Reading a nanobody interface mutation by mutation: an ArsR family regulator as target

Target, ArsR family transcriptional regulator from Candidatus Woesearchaeota archaeon (possibly one domain of it): MKIKNIIVEIKPLKDVLKEAAGVMEEIKKGRPVKPKEGLSFGSVESFREFFTPRRIELLKVIKHKQPGSIYKLAKLTNRDFKSVAVDINILEKYGLIDTKKVSVNGGYKIKPVFDCDKLRVDIAM
Binder, a nanobody (VHH), as it starts out: QVQLVESGGGLVQAEGSLRLSCLVSGDVDSSYPMGWYRQAPGKQREFVARIFAGGLTRYADSVRGRFTISKDNSKKTLYLQMGSLQPEDTAVYYCRLSALGEYWGQGTQVTVSS

Structure prediction before any mutation:
Amino acid sequence: MKIKNIIVEIKPLKDVLKEAAGVMEEIKKGRPVKPKEGLSFGSVESFREFFTPRRIELLKVIKHKQPGSIYKLAKLTNRDFKSVAVDINILEKYGLIDTKKVSVNGGYKIKPVFDCDKLRVDIAM
Amino acid sequence: QVQLVESGGGLVQAEGSLRLSCLVSGDVDSSYPMGWYRQAPGKQREFVARIFAGGLTRYADSVRGRFTISKDNSKKTLYLQMGSLQPEDTAVYYCRLSALGEYWGQGTQVTVSS
Repeated sequence: MKIKNIIVEIKPLKDVLKEAAGVMEEIKKGRPVKPKEGLSFGSVESFREFFTPRRIELLKVIKHKQPGSIYKLAKLTNRDFKSVAVDINILEKYGLIDTKKVSVNGGYKIKPVFDCDKLRVDIAM
Repeated sequence: QVQLVESGGGLVQAEGSLRLSCLVSGDVDSSYPMGWYRQAPGKQREFVARIFAGGLTRYADSVRGRFTISKDNSKKTLYLQMGSLQPEDTAVYYCRLSALGEYWGQGTQVTVSS
């Protein structure tokens, strides 16, 4: 799957929660729900806690070096494997990356994929 | 341990609607992304829609505006509401769970007649 831009919105927490509550109510009623095409954060602090320098570096290395496994990604970033795997798991859960199984002798390895041109940050004033 | 079971497929006329369900069983964190893929006869499996932690959704261009993905974590169920169905939407629809790799359901057939 190719994604050109991921939109990150920073807005008041009450608005983030109001949107989430509205979506859940529509789901309960079986009604169509507007697509949510970006991530929302209730503060600059929560944004910075998620988009750390190390996680941004991982995204850039994945895009430009296209490592064949999480192990290779850890080597390329000079980081401990477990630390990188934790970051990859978080990034995957929030839709910043995907992962694919790649067959090898006797099993498989996990290849991280990031195919996005830009992260755009909108801050509601 | 993790199993995905799709339901809700069937035969429907063009411009009709269907709602697919995918029940997740097993001990799995509800924050892992889930999605729908489809495979028409003689074609490769293609992306339809995905939903992520925080409620982010993504759609293939061919279904944007017509299909809606949603998830009810209390029921461990992923949904795909399909509207304005066309014969081109005919395929086996698969549920996918992404958890450092992937899990797939067995698929449910959707057939759209003209």

Residue numbers simply count along each chain, so the binder's do not follow an antibody numbering scheme. Everything below is computed: a structure prediction model supplies both the poses and the interface score behind each verdict, and no assay has been run.

The site on the target is a mix of charge and grease. Lysines K36, K93, K100 and K101 sit near the acids E37, E92 and D98, with Y94, G95 and some aliphatic side chains between them. In the starting pose, the binder's D29 and S31 (CDR1) reach the target's K93, R50 (CDR2) and R96 (CDR3) pair with D98, and R64 (framework) pairs with E37. F52 (CDR2) lies against Y94 and G95, while L100 (CDR3) sits by N89.

Each mutant below is compared with the parent sequence, meaning the best design so far.

1. The first mutant carries S31D + P33T + L56F. In the parent sequence, S31 hydrogen-bonds to the target's K93, P33 (also CDR1) rests on E92 and K93, and L56 in CDR2 covers E37 and G38. With S31D + P33T + L56F, the binder is expected to bind less tightly, so the starting design remains the parent. The model doesn't settle on a pose for this mutant, so its new contacts can't be read. An acid at 31 ought to suit a lysine, so charge alone doesn't explain the drop, and the three mutations can't be separated.

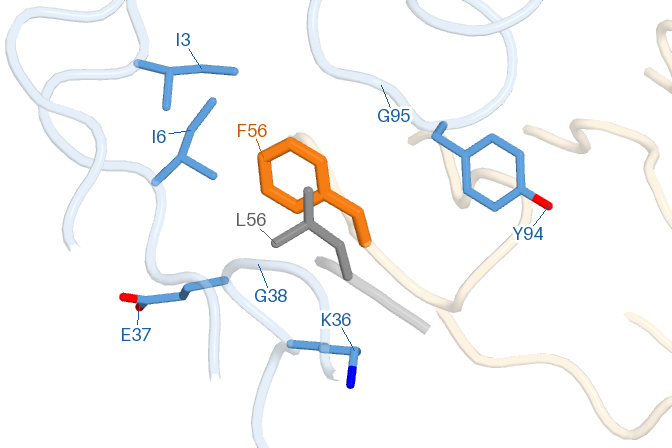
Close-up of L56F in the binder (old side chain gray, new one orange) with the target's I3, I6, K36, E37, G38, Y94 and G95 in blue. Here and below, any dashes link polar atoms that lie close in one sampled model; a bond that most other predictions lack is treated as absent in the text.

2. Next comes S31G + Y32N + F52D. S31 hydrogen-bonds to the target's K93, Y32 lies on the same lysine, and F52 sits on Y94 and G95. It is through S31G + Y32N + F52D that the binder is modified, and its predicted affinity for the target falls steeply. The parent sequence is unchanged. Again there is no trustworthy pose to inspect. A likely contributor is F52D, which swaps a greasy aromatic ring for a charged group beside Y94, though the other two mutations also strip away side chains that met K93.

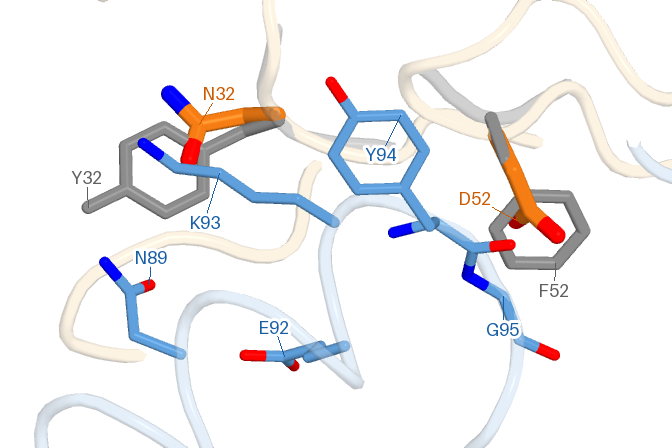
Close-up of F52D and Y32N, laid onto the parent's pose, with the target's N89, E92, K93, Y94 and G95.

3. This mutant has one mutation, Y32E in CDR1. Y32 rests its ring against the target's K93. Y32E likely favors complex formation, by a clear margin in the prediction, and this mutant becomes the new parent sequence. E32 now forms a salt bridge with K93. The probable reason is simple charge pairing, an acid meeting a lysine.

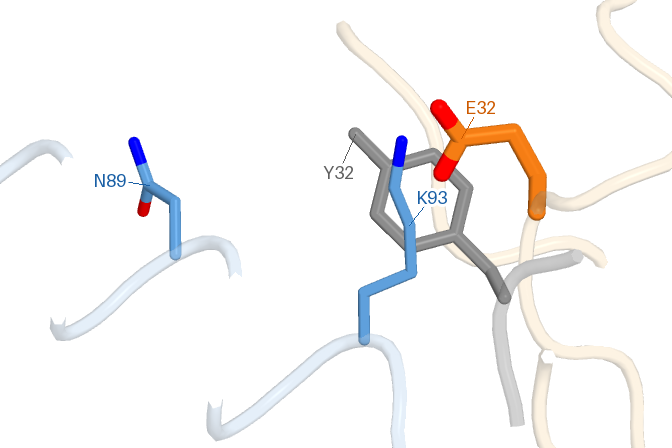
Close-up of Y32E with the target's N89 and K93.

4. On the E32 parent, the mutations are D29Y + F52Y + G55K. In this pose D29 only grazes the target's K93, F52 covers K93, Y94 and G95, and G55 in CDR2 lightly touches K36. The interface with the target after D29Y + F52Y + G55K is plausibly much less stable, and the E32 design stays the parent. The predicted pose is too uncertain to show what replaces the old contacts. One plausible problem is charge: D29Y removes an acid near one lysine while G55K brings a positive group toward another. F52Y is a milder change, but nothing here clears it.

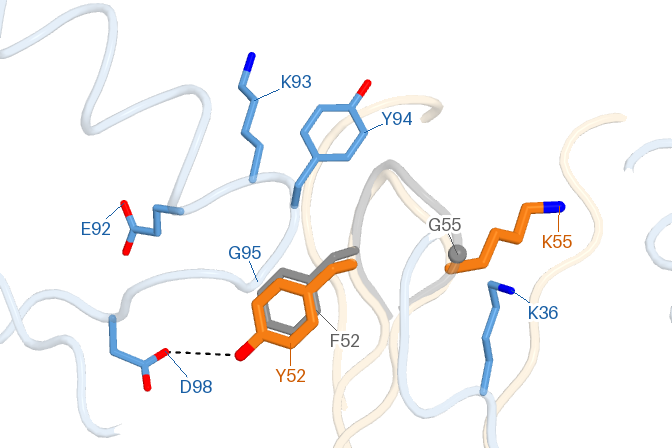
Close-up of F52Y and G55K with the target's K36, E92, K93, Y94, G95 and D98.

5. Now G55N + E102D. G55 makes a marginal contact with the target's K36, and E102 in CDR3 has no lasting contact with the target in this parent. The predicted consequence of G55N + E102D for complex formation with the target is a loss, of ordinary size, and the parent sequence stays put. N55 still only brushes K36, and D102 comes into light contact with K101. Those contacts are hardly poorer than before, so they don't explain the result.

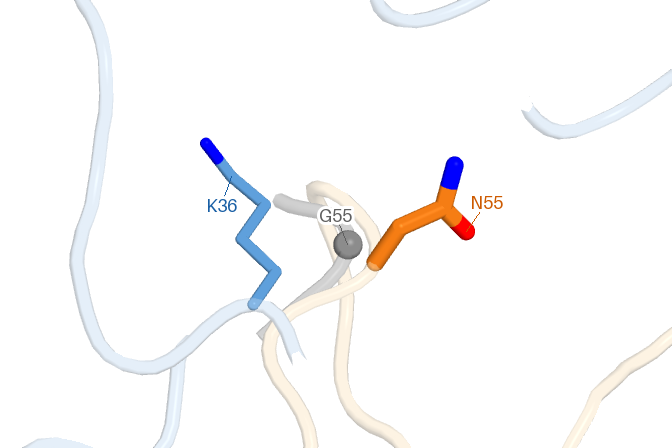
Close-up of G55N with the target's K36.

6. The next mutant is S31G + F52I + G55W. S31 is at the edge of the target's K93, F52 covers K93, Y94 and G95, and G55 sits lightly by K36. When you put S31G + F52I + G55W into the binder, predicted affinity for the target drops sharply. The E32 design is still the parent. No reliable placement comes out of the model. Size may be part of it, since G55W puts a very large ring where there was no side chain at all, but F52I also gives up an aromatic and S31G a hydroxyl.

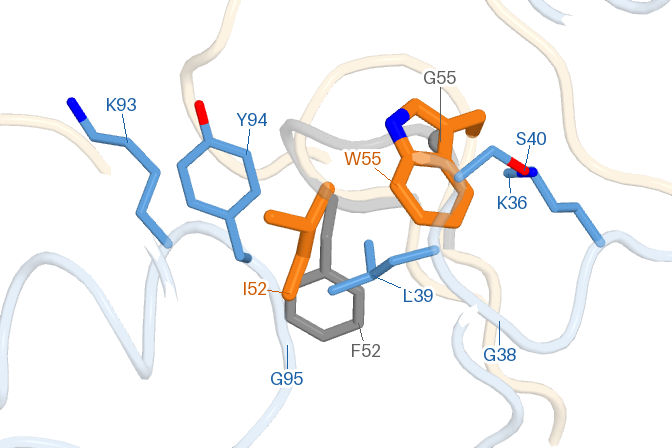
Close-up of F52I and G55W, laid onto the parent's pose, with the target's K36, G38, L39, S40, K93, Y94 and G95.

7. This one combines E32Y + P33A + G55N, so position 32 returns to its original tyrosine. E32 holds a salt bridge with the target's K93, P33 rests on K93, and G55 grazes K36. With E32Y + P33A + G55N, the binder is expected to bind more tightly, and it becomes the new parent sequence. The pose shifts. Y32 lies on K93 again, A33 is just within reach of E92, and N55 lightly touches V23 and K36. S31 regains its hydrogen bond to K93, and R96 regains a salt bridge with D98 plus a hydrogen bond to the backbone of T99. In exchange, F52 and A53 come off K93 and L56 comes off G95. The recovered polar contacts may outweigh the lost packing, but the credit belongs to the combination.

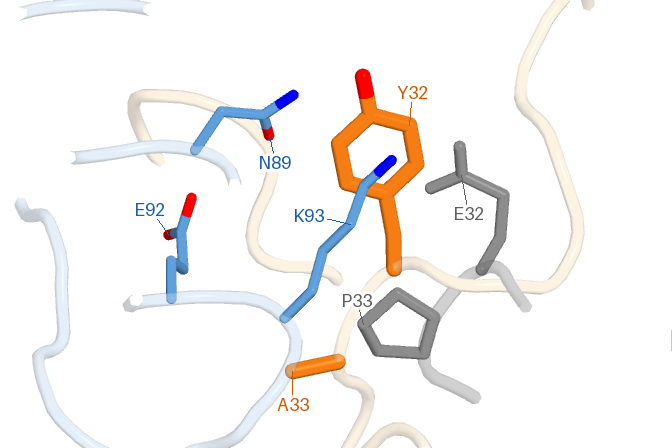
Close-up of E32Y and P33A with the target's N89, E92 and K93.

8. On that parent, try Y32D + N55D + E102P. Y32 lies on the target's K93, and N55 lightly touches V23 and K36. E102 packs on K100 and K101, and hydrogen-bonds with K101 through both its backbone and its side chain. It is through Y32D + N55D + E102P that the binder is modified, and its predicted affinity for the target falls a long way. The parent sequence doesn't change. The model can't place the mutant with confidence. E102P is a reasonable suspect, because proline carries no acid to offer two lysines, but it wasn't tested alone.

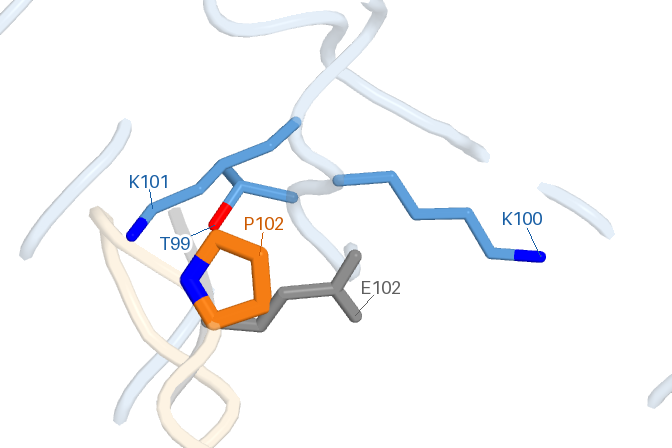
Close-up of E102P, laid onto the parent's pose, with the target's T99, K100 and K101.

9. Here the mutations are S31E + G54W + S98K. S31 packs on the target's K93 and hydrogen-bonds to it, G54 in CDR2 slightly touches K36, and S98 in CDR3 sits on E92. S31E + G54W + S98K likely disfavors complex formation, and strongly so; the parent sequence is kept. There is no dependable pose to read. The new charges at 31 and 98 would each seem to suit their nearest neighbor, so bulk is the likelier trouble: all three side chains are larger than the ones they replace.

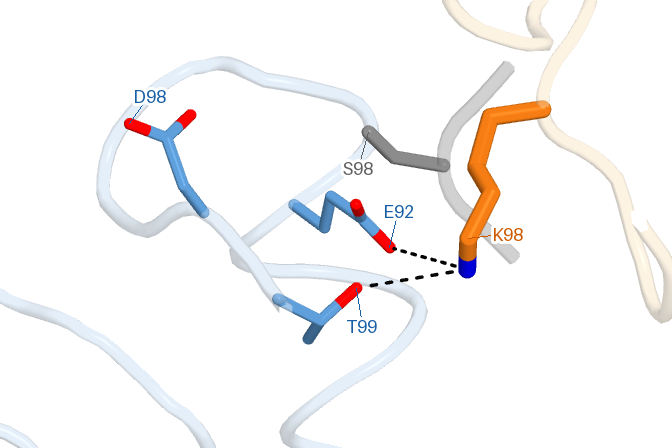
Close-up of S98K with the target's E92, D98 and T99.

10. S98K comes up again, now as S98K + L100E. S98 sits on the target's E92. L100, also in CDR3, packs on I88 and N89 and makes a backbone hydrogen bond to E92. The interface with the target after S98K + L100E is plausibly far less stable, so the parent sequence stands. The new contacts can't be assigned. L100E probably hurts, since it sets a charged acid against greasy I88 and close to another acid, E92. S98K may add to the damage.

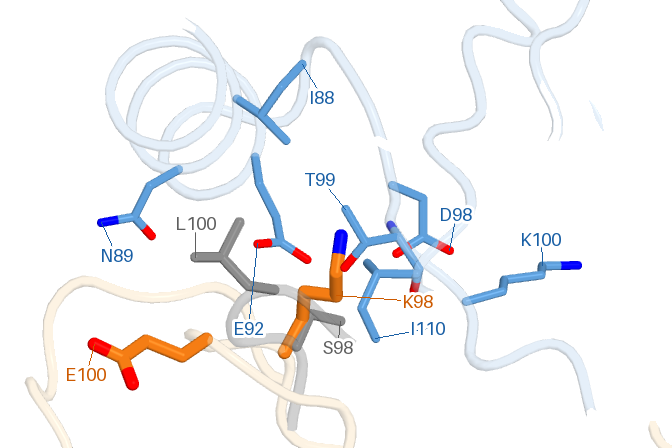
Close-up of L100E and S98K, laid onto the parent's pose, with the target's I88, N89, E92, D98, T99, K100 and I110.

11. A single mutation this time: Y59L in CDR2. Y59 packs on the target's P35. The predicted consequence of Y59L for complex formation with the target is no real difference, and the parent sequence keeps Y59. L59 packs on P35 too, and S98 picks up a hydrogen bond to D98. A greasy side chain against proline seems to be enough here, with or without the ring.

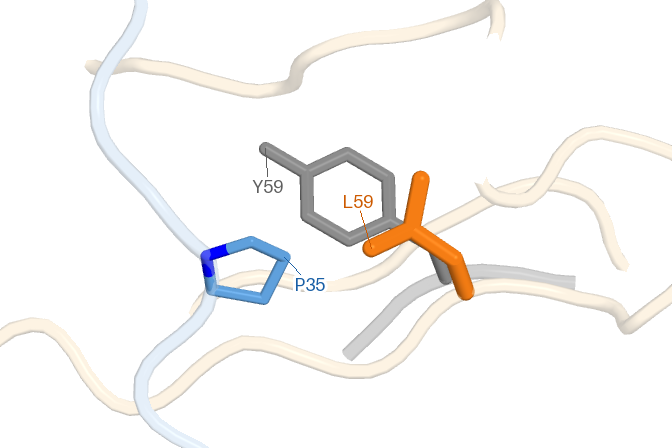
Close-up of Y59L with the target's P35.

12. Another single mutation, A53S in CDR2. A53 pairs backbone to backbone with the target's K93 and packs on Y94. When you put A53S into the binder, predicted affinity for the target falls, and A53 stays in the parent sequence. S53 keeps both of those contacts, so the listed contacts offer no explanation. All that can be said is that one added hydroxyl comes at a cost in the model.

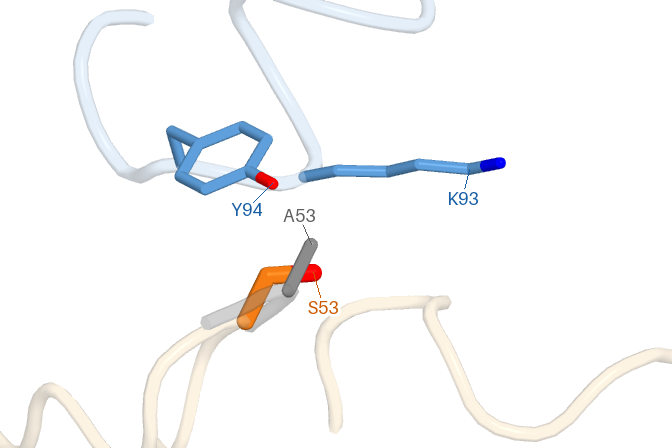
Close-up of A53S with the target's K93 and Y94.

13. This mutant pairs Y59T + L100F. Y59 packs on the target's P35; L100 packs on I88 and N89, with its backbone hydrogen bond to E92. With Y59T + L100F, the binder is expected to bind less tightly, and the parent sequence holds. F100 keeps the backbone bond and packs on I70, A85 and I88, but no longer on N89. A53 gains packing on K93. T59 has no lasting contact with the target. Losing the greasy touch on P35 may be the cost, given that Y59L kept it without penalty, though L100F could share the blame.

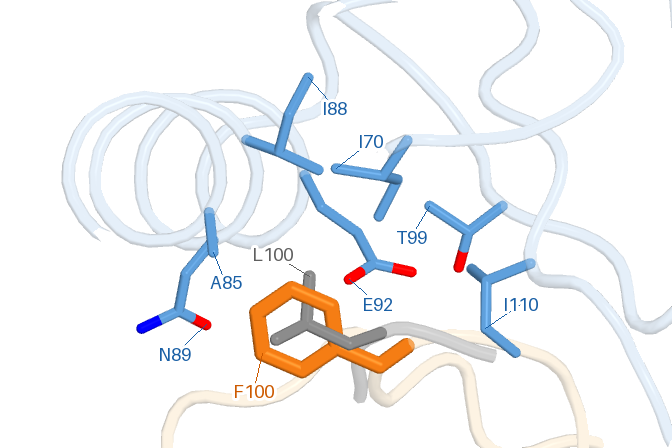
Close-up of L100F with the target's I70, A85, I88, N89, E92, T99 and I110.

14. Now L56I + E102D. L56 packs on the target's E37 and G38. E102 packs on K100 and K101 and hydrogen-bonds with K101 through backbone and side chain. It is through L56I + E102D that the binder is modified, and its predicted affinity for the target rises clearly; this mutant is the new parent sequence. I56 keeps E37 and G38 and adds L39. D102 stays on K100 and keeps its side-chain bond to the backbone of K101, while giving up the rest. Elsewhere, A53 packs on K93 and S98 hydrogen-bonds to E92 and D98. The extra aliphatic contact with L39 fits the gain, but the two mutations aren't separated.

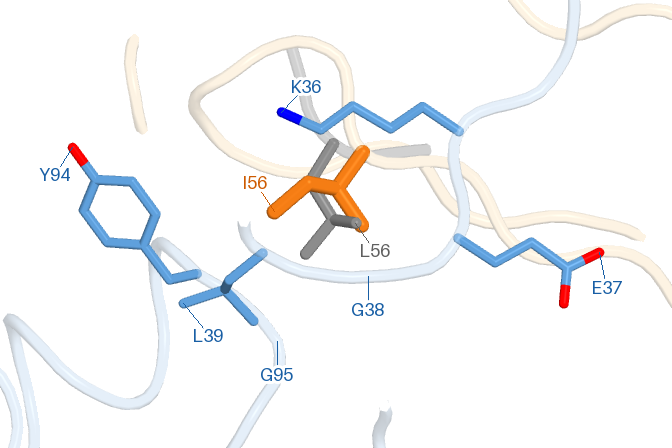
Close-up of L56I with the target's K36, E37, G38, L39, Y94 and G95.

15. Next, S31R + I56Q. S31 packs on and hydrogen-bonds to the target's K93, and I56 covers E37, G38 and L39. S31R + I56Q likely disfavors complex formation by a wide margin, and the parent sequence is retained. The mutant has no pose worth interpreting. S31R points to an obvious conflict, a positive side chain beside a lysine, and I56Q also trades a greasy group for a polar one.

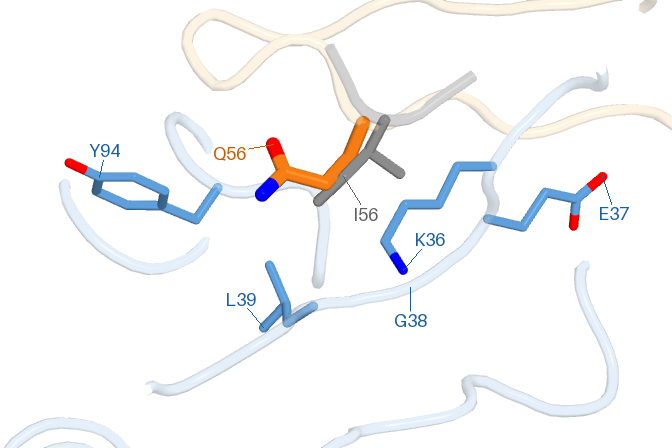
Close-up of I56Q with the target's K36, E37, G38, L39 and Y94.

16. S31A tests position 31 by itself. S31 hydrogen-bonds to the target's K93 and packs on it. The interface with the target after S31A is plausibly much less stable, and S31 remains in the parent sequence. The model loses its confident placement. Because alanine differs from serine only by the missing hydroxyl, the lost hydrogen bond to K93 is the natural suspect.

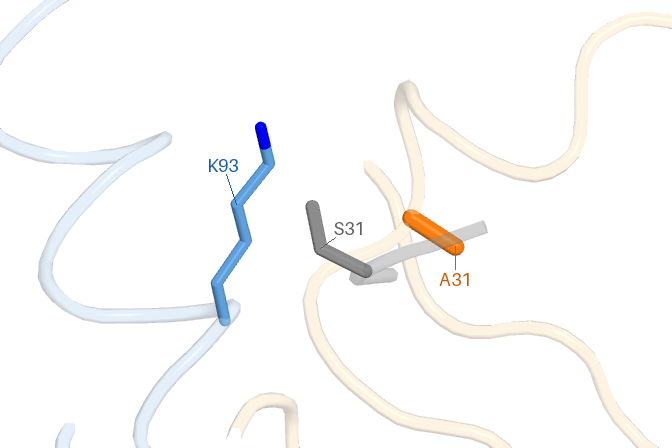
Close-up of S31A, laid onto the parent's pose, with the target's K93.

17. The mutant here is D29G + Y32I + A53I. D29 forms a salt bridge with the target's K93, Y32 hydrogen-bonds to N89 and packs on N89 and K93, and A53 pairs with K93 through its backbone while packing on K93 and Y94. The predicted consequence of D29G + Y32I + A53I for complex formation with the target is a heavy loss, and the parent sequence is not replaced. No settled pose emerges. Both D29G and Y32I remove polar groups that served K93 or N89, which may be why, but A53I adds bulk in a close-fitting spot and can't be excluded.

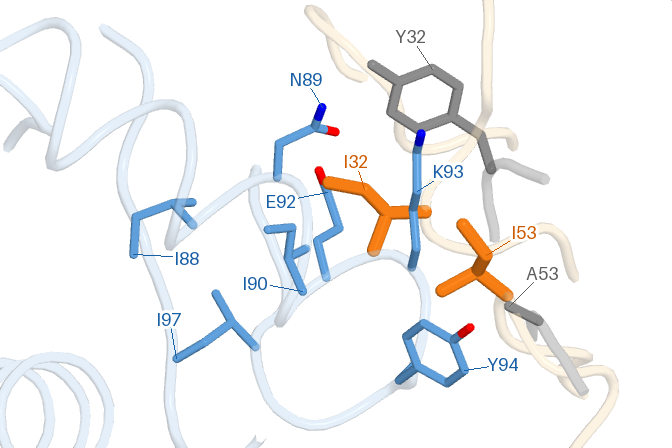
Close-up of A53I and Y32I, laid onto the parent's pose, with the target's I88, N89, I90, E92, K93, Y94 and I97.

The overall best is the L56I + E102D mutant from paragraph 14. It differs from the starting design by P33A, G55N, L56I and E102D, and is predicted to bind far better than that start.

Best design: QVQLVESGGGLVQAEGSLRLSCLVSGDVDSSYAMGWYRQAPGKQREFVARIFAGNITRYADSVRGRFTISKDNSKKTLYLQMGSLQPEDTAVYYCRLSALGDYWGQGTQVTVSS

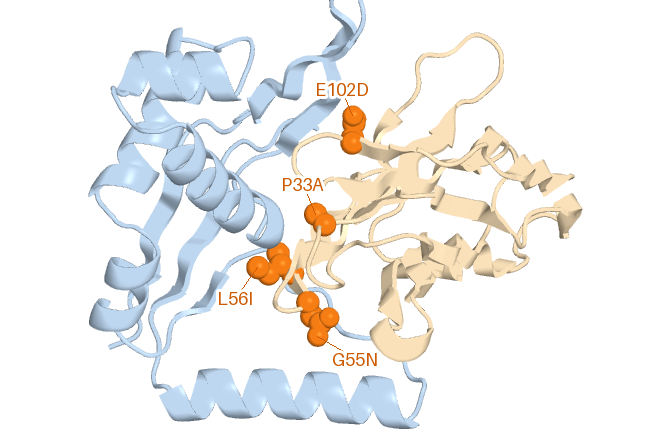
The whole final complex, with the target in pale blue, the binder in pale orange and the side chains that differ from the start as orange spheres.

So what does this target want from a binder, as far as the predictions go? Around its K93, they favor D29, S31 and Y32 together. Serine at 31 looks hardest to replace: alanine alone is costly, and glycine, aspartate, glutamate and arginine all appear in losing combinations. Position 32 depends on context, since glutamate helps in the early pose, yet the best design has tyrosine.

In CDR2, the predictions favor an aromatic F52 against Y94 and G95, a small A53, and an aliphatic side chain at 56 over E37, G38 and L39. Position 59 needs something greasy on P35, and tyrosine or leucine will do. At 55, asparagine sits in both a losing and a winning combination, so its own value is open; lysine, tryptophan and aspartate appear only in losing ones.

In CDR3, a greasy L100 suits I88, a small S98 fits near E92 and D98, and an acid at 102 suits K100 and K101, with aspartate present in the best design. R50 and R96 pair with D98, and R64 with E37. Those arginines were never mutated, so keeping them is sensible rather than tested.

What the predictions advise against is extra positive charge near the lysines, charge against the greasy patches, and large side chains where glycine, alanine or serine now fits. Most of those warnings come from combined mutations, so treat them as leanings and test them one at a time.